Designing a minibinder for a Riflebacteria phosphatase domain

A tyrosine on one of the target's helices lies beside a sheet of strands, right in the binder's path. The target is a PPM-type phosphatase domain-containing protein from unclassified Candidatus Riflebacteria, and the binder is a 63-residue miniprotein. Every structure and binding change here was computed by a model, not measured.

Target sequence: MTFQYLCFDKSSGIGKYANAGGCSPVLVCPESASTSEITLSGPVLGGFKNSKFSEIELKMQPGQALVLYTDGIIETKNPDGAEIGYERFNEWLLKHYSVDAAAYYHAVYNEYLIWLTGGDAQDDLTLIMMVYRGSDAPDNAQTAI

Starting binder: QSTLHFKNKGGEIFALQKRSKKIVTFIFKGNMVHILIRDRPDDDDDDAANGIKVILDDDDEVQ

At the start, the binder's second strand paired with the target's L125 to V131 and passed that tyrosine, Y105. Its fourth strand paired with the target's Q4 to F8. Each round mutated the best binder so far, the working design.

Round 1. With E12K and K22Y, predicted binding got worse. The binder's E12 had formed a salt bridge with the target's R133, and lysine put like charges together instead. Y22 lost K22's hydrogen bond to the target's T2 and its contact with D124. Either change could have hurt.

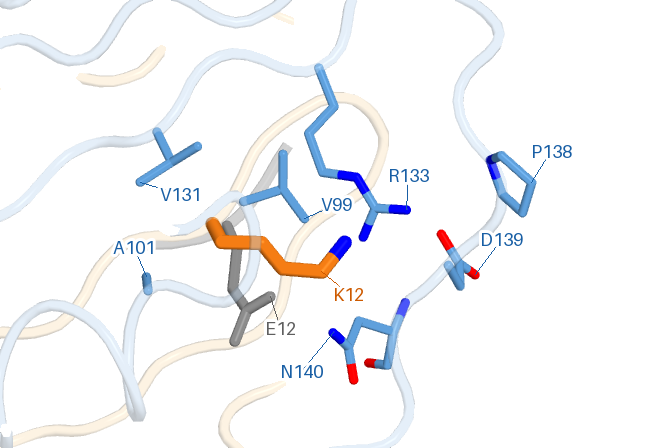
E12K near the target's A101, V131 and R133, with the old side chain gray, the new one orange and target residues blue. Here and below, any dashes link polar atoms that lie close in one sampled model; a bond that most other predictions lack is treated as absent in the text.

Round 2. The binder with F14A and I35W was predicted to underperform the working design by a wide margin. F14 had rested against the target's A101, A102, Y105 and H106, and alanine no longer reached A102 or H106. W35, on the fourth strand, touched more of the target than isoleucine had but may have crowded the binder's I37, which lost contact with the target's I128.

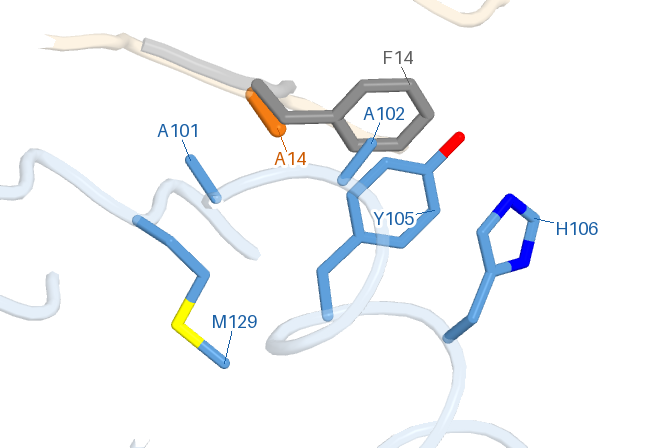
F14A beside the target's A101, A102, Y105 and H106.

Round 3. According to the model, K18I with I23T likely diminished binding. I18 kept the backbone pairing with the target's L125 and still touched Y109, but lost lysine's hydrogen bond to that tyrosine. Binder position 23 had no steady target contact either way, so its share is unclear.

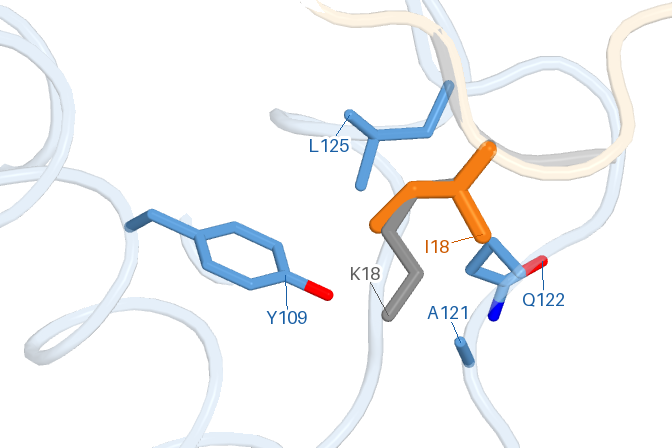
K18I near the target's Y109 and L125.

Round 4. When it came to F14H and D39N, predicted binding fell. H14 kept most of phenylalanine's contacts, though its smaller, more polar ring may have suited this helical patch less well. At the end of the fourth strand, N39 lost aspartate's contact with the target's M1 and its hydrogen bond to the T2 backbone.

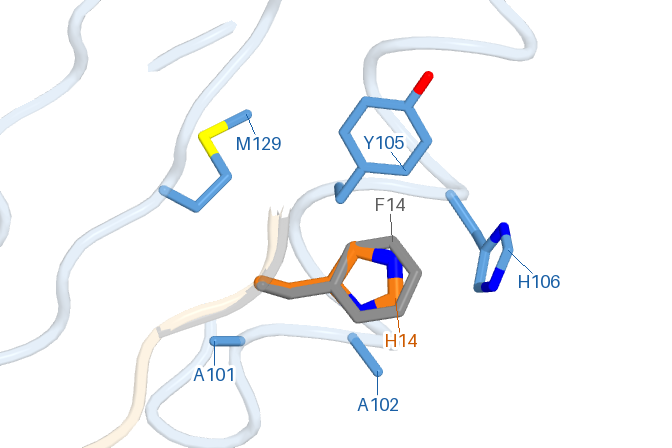
F14H against the target's A101, A102 and Y105.

Round 5. The binder with G10A and L16F was predicted to outbind the working design. L16 had leaned on the target's Y105, while F16 reached Y109 too, plausibly because a broad ring fits well against two tyrosines. The loop residue A10 added contact with the target's K10. Both mutations were carried forward, though the binder's K18 lost its hydrogen bond to Y109.

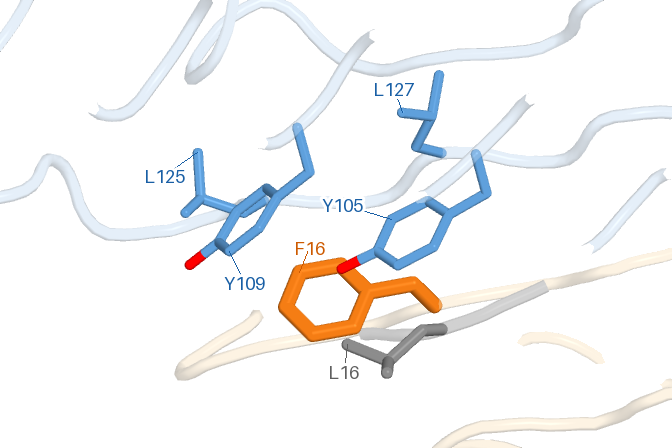
L16F with the target's Y105, Y109, L125 and L127.

Round 6. The model suggested that K22R with N31R greatly diminished binding. K22 had formed a salt bridge with the target's D124, and the loop residue N31 had paired with the backbone of the target's K10. The variant could not be placed on the target with confidence, so the cause remained uncertain.

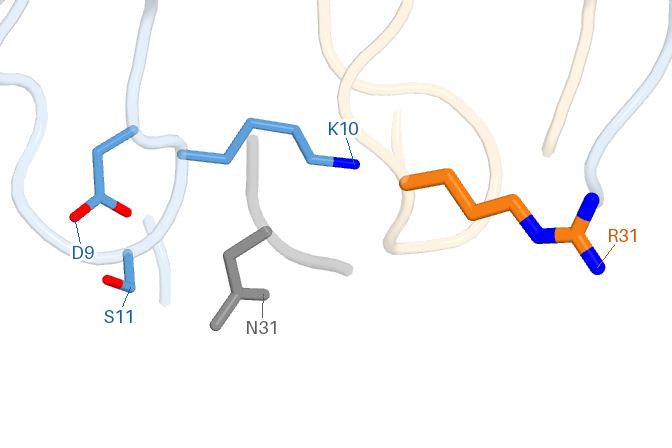
N31R near the target's D9, K10 and S11, with the variant laid onto the earlier design's pose.

Round 7. With K9P and K21E, predicted binding stayed about where it was. P9 only brushed the target near A137, which lysine had rested against, and E21 gave up a faint contact with the target's D124. Neither loop side chain seemed to contribute much. The working design was unchanged.

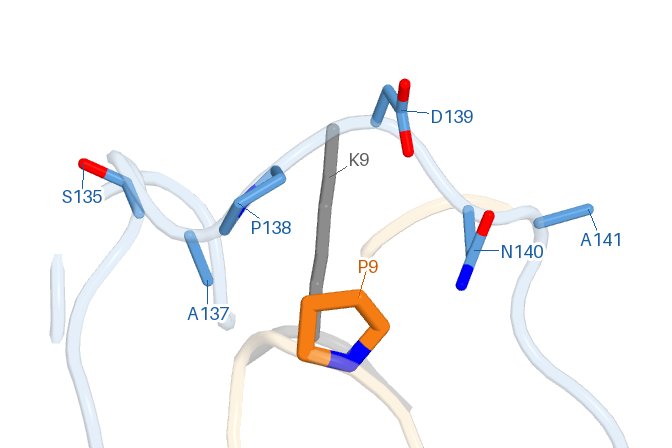
K9P near the target's S135, A137 and P138.

Round 8. The binder with F14Y and G51S roughly matched the working design in predicted binding and was not adopted. Y14 kept phenylalanine's contacts with the target's A101, A102 and Y105, suggesting that a six-membered aromatic ring suits this spot. Binder position 51 made no steady target contact.

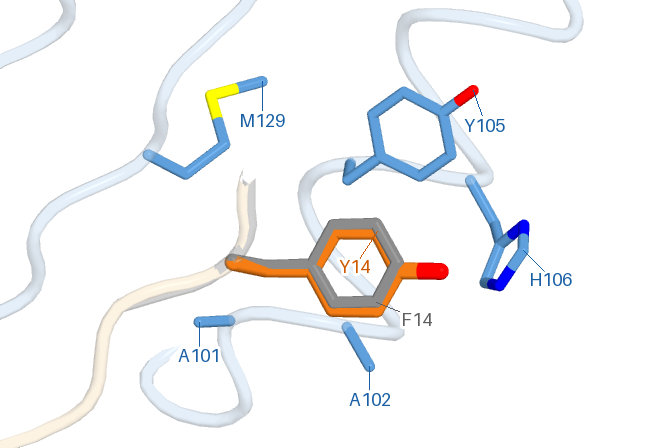
F14Y beside the target's A101, A102 and Y105.

Round 9. From what the model said, I35G with I37V likely weakened binding. Both fourth-strand positions kept their backbone pairing but lost their side-chain packing on the target's L6, Q4, L68 and I128. Shrinking them together probably left this largely hydrophobic surface poorly covered.

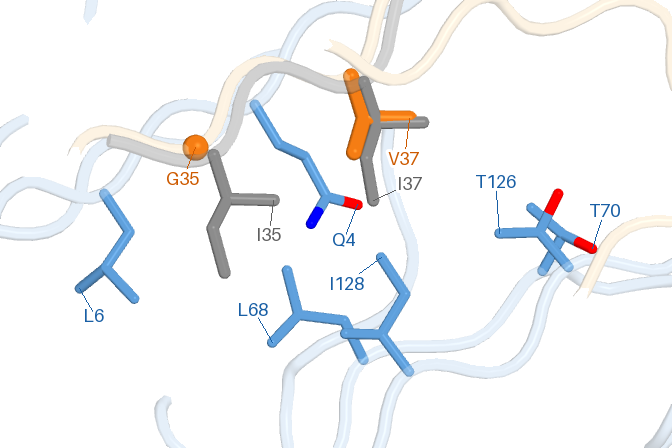
I37V and I35G over the target's Q4, L6, L68 and I128.

Round 10. For I35V and L56Y, predicted binding held roughly steady, and neither was kept. V35 traded contacts with the target's L6 and I128 for one with M130, while binder position 56 had no steady contact. With the binder's I37 intact, a smaller branched side chain at 35 seemed sufficient.

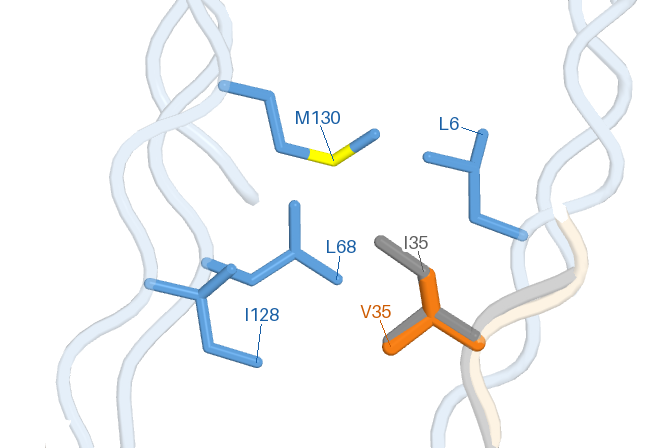
I35V among the target's L6, I128 and M130.

Round 11. The binder with K7L and I13F was expected to bind about as well as the working design, which stayed in place. F13 lay against the target's M130, as isoleucine had. On the first strand, L7 picked up contact with the target's A102, but the pair brought no clear gain.

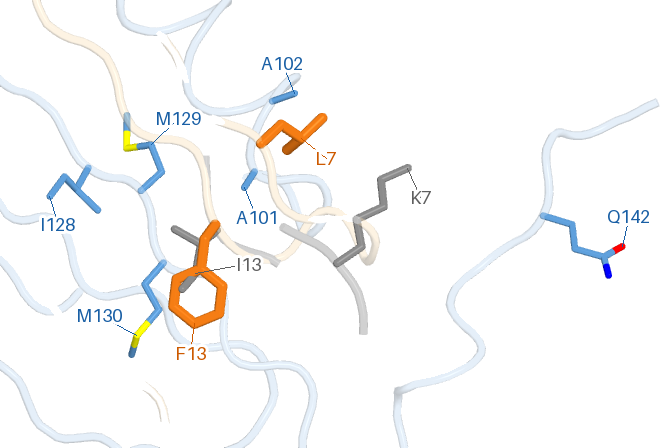
I13F and K7L near the target's A102 and M130.

Round 12. By the model's account, K7P with V33H likely reduced binding. H33 kept valine's backbone pairing with the target's F8, and position 7 still only grazed the target, so the contacts explain little. Proline lacks a backbone NH and may have disturbed the binder's first strand.

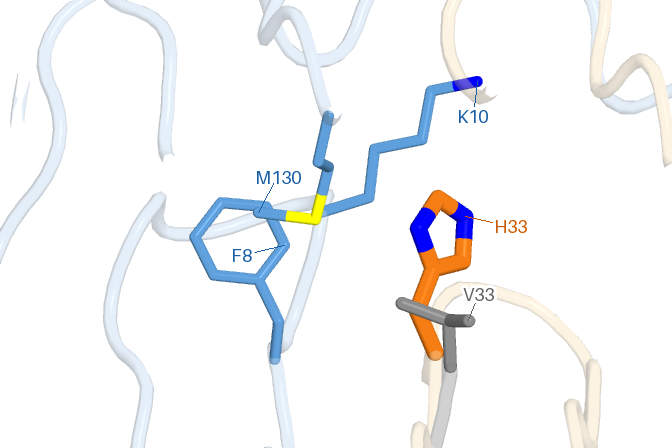
V33H near the target's F8, K10 and M130.

Round 13. With K7D and F16L, predicted binding dropped. D7 gained a salt bridge with the target's R133, but the restored L16 lost contact with the target's Y109. This fit round 5 in pointing to the ring at 16, although neither round changed that position alone.

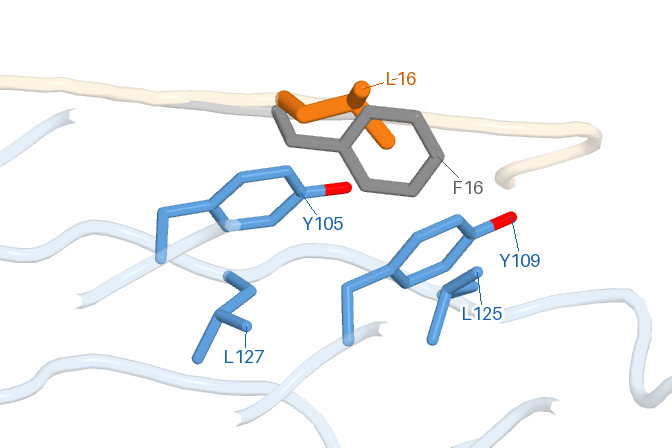
F16L beside the target's Y105 and Y109.

Round 14. The binder with N8P and E12K was predicted to fall short of the working design. As in round 1, K12 lost the salt bridge to the target's R133. P8 gave up only faint contacts, but the binder's nearby A10 and G11 also lost their backbone hydrogen bonds to that arginine.

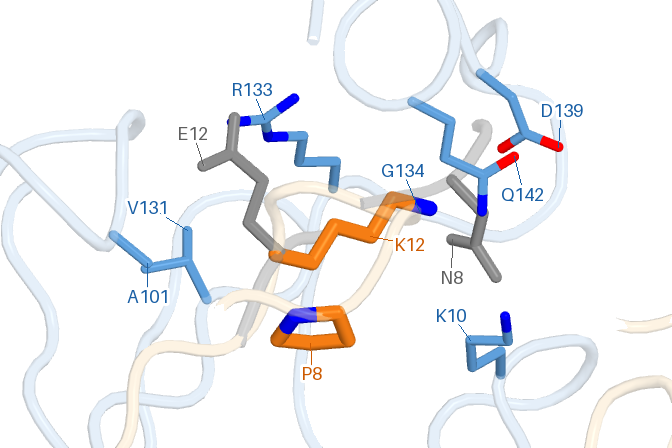
E12K and N8P near the target's K10, V131 and R133.

Round 15. The model indicated that E12A with I13S likely diminished binding. A12 lost both the salt bridge to the target's R133 and the backbone pairing with V131. Small, polar S13 left the target's M130 for A101. Farther along, the binder's F14 lost contact with the target's Y105, suggesting that the strand had loosened.

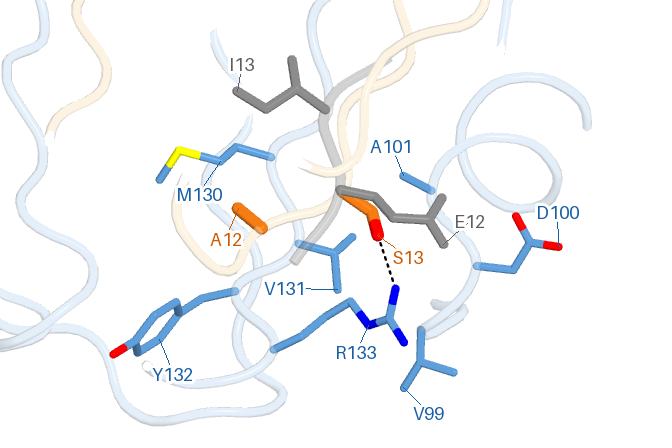
E12A and I13S near the target's A101, M130, V131 and R133.

Round 16. When it came to G11L and R38E, predicted binding got better. G11 had offered only a backbone hydrogen bond to the target's R133, whereas L11 nestled against the target's F8, K10, M130 and Y132. Covering that mostly nonpolar patch was the likelier cause, since binder position 38 only skimmed the target's T2 and F3 before and after. Both mutations were carried forward.

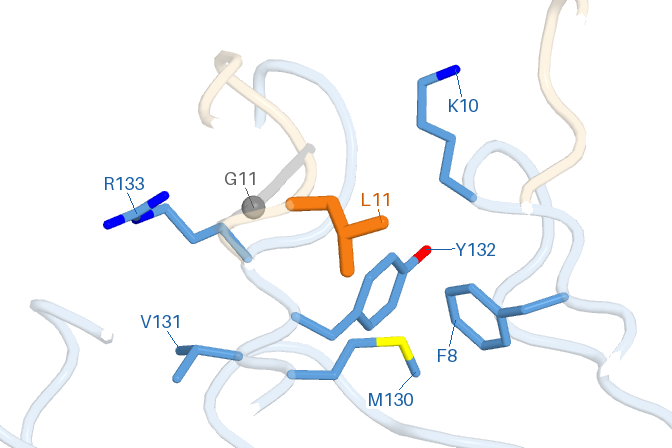
G11L among the target's F8, K10, M130 and Y132.

Round 17. The binder with K18E and D60E came out about level with the working design in predicted binding, and neither mutation was kept. E18 lost backbone pairing with the target's D124 but hydrogen-bonded to Y109 and touched L125. Binder position 60 made no steady contact. Alongside round 3, this hinted that polarity at 18 mattered more than the sign of the charge.

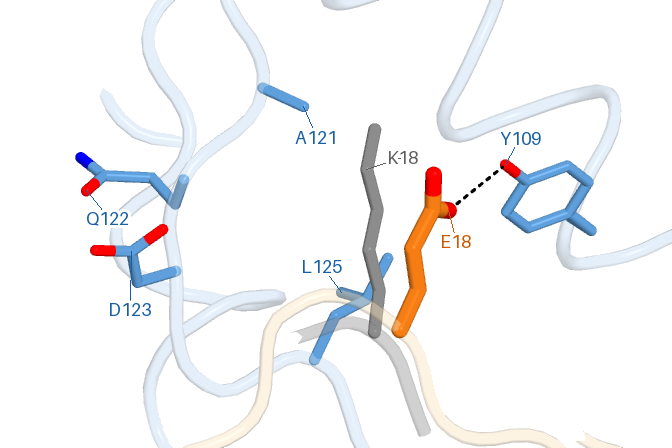
K18E near the target's Y109, D123 and L125.

The best design overall came from round 16 and carried G10A, G11L, L16F and R38E. It was predicted to bind better than the start, with a confidently modelled interface.

Final binder: QSTLHFKNKALEIFAFQKRSKKIVTFIFKGNMVHILIEDRPDDDDDDAANGIKVILDDDDEVQ

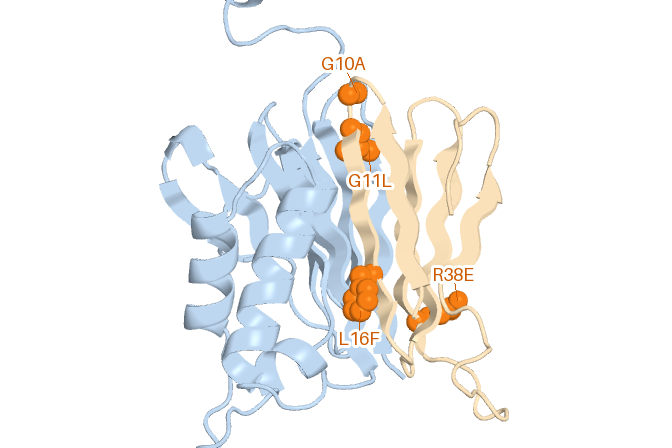
The final complex, with the target pale blue, the binder pale orange and the side chains that differ from the start as orange spheres.

Mutations came in pairs, so the lessons for single positions are inferences. The predictions favor a binder that pairs its second and fourth strands with the target's backbone and covers the neighboring nonpolar surfaces. On the second strand, that means leucine at 11 against the target's F8, M130 and Y132, glutamate at 12 facing R133, and a hydrophobic residue at 13 on M130. Phenylalanine or tyrosine suits 14 against the target's A101, A102 and Y105, phenylalanine suits 16 across Y105 and Y109, and a long polar side chain suits 18. On the fourth strand, they favor isoleucine or valine at 35 and isoleucine at 37, over the target's L6, L68 and I128.

The predictions argue against lysine or alanine at binder position 12, alanine or histidine at 14, and glycine or tryptophan at 35. Proline at 7 or 8 also appeared only in variants with weaker predicted binding, and arginine at both 22 and 31 left the pose in doubt.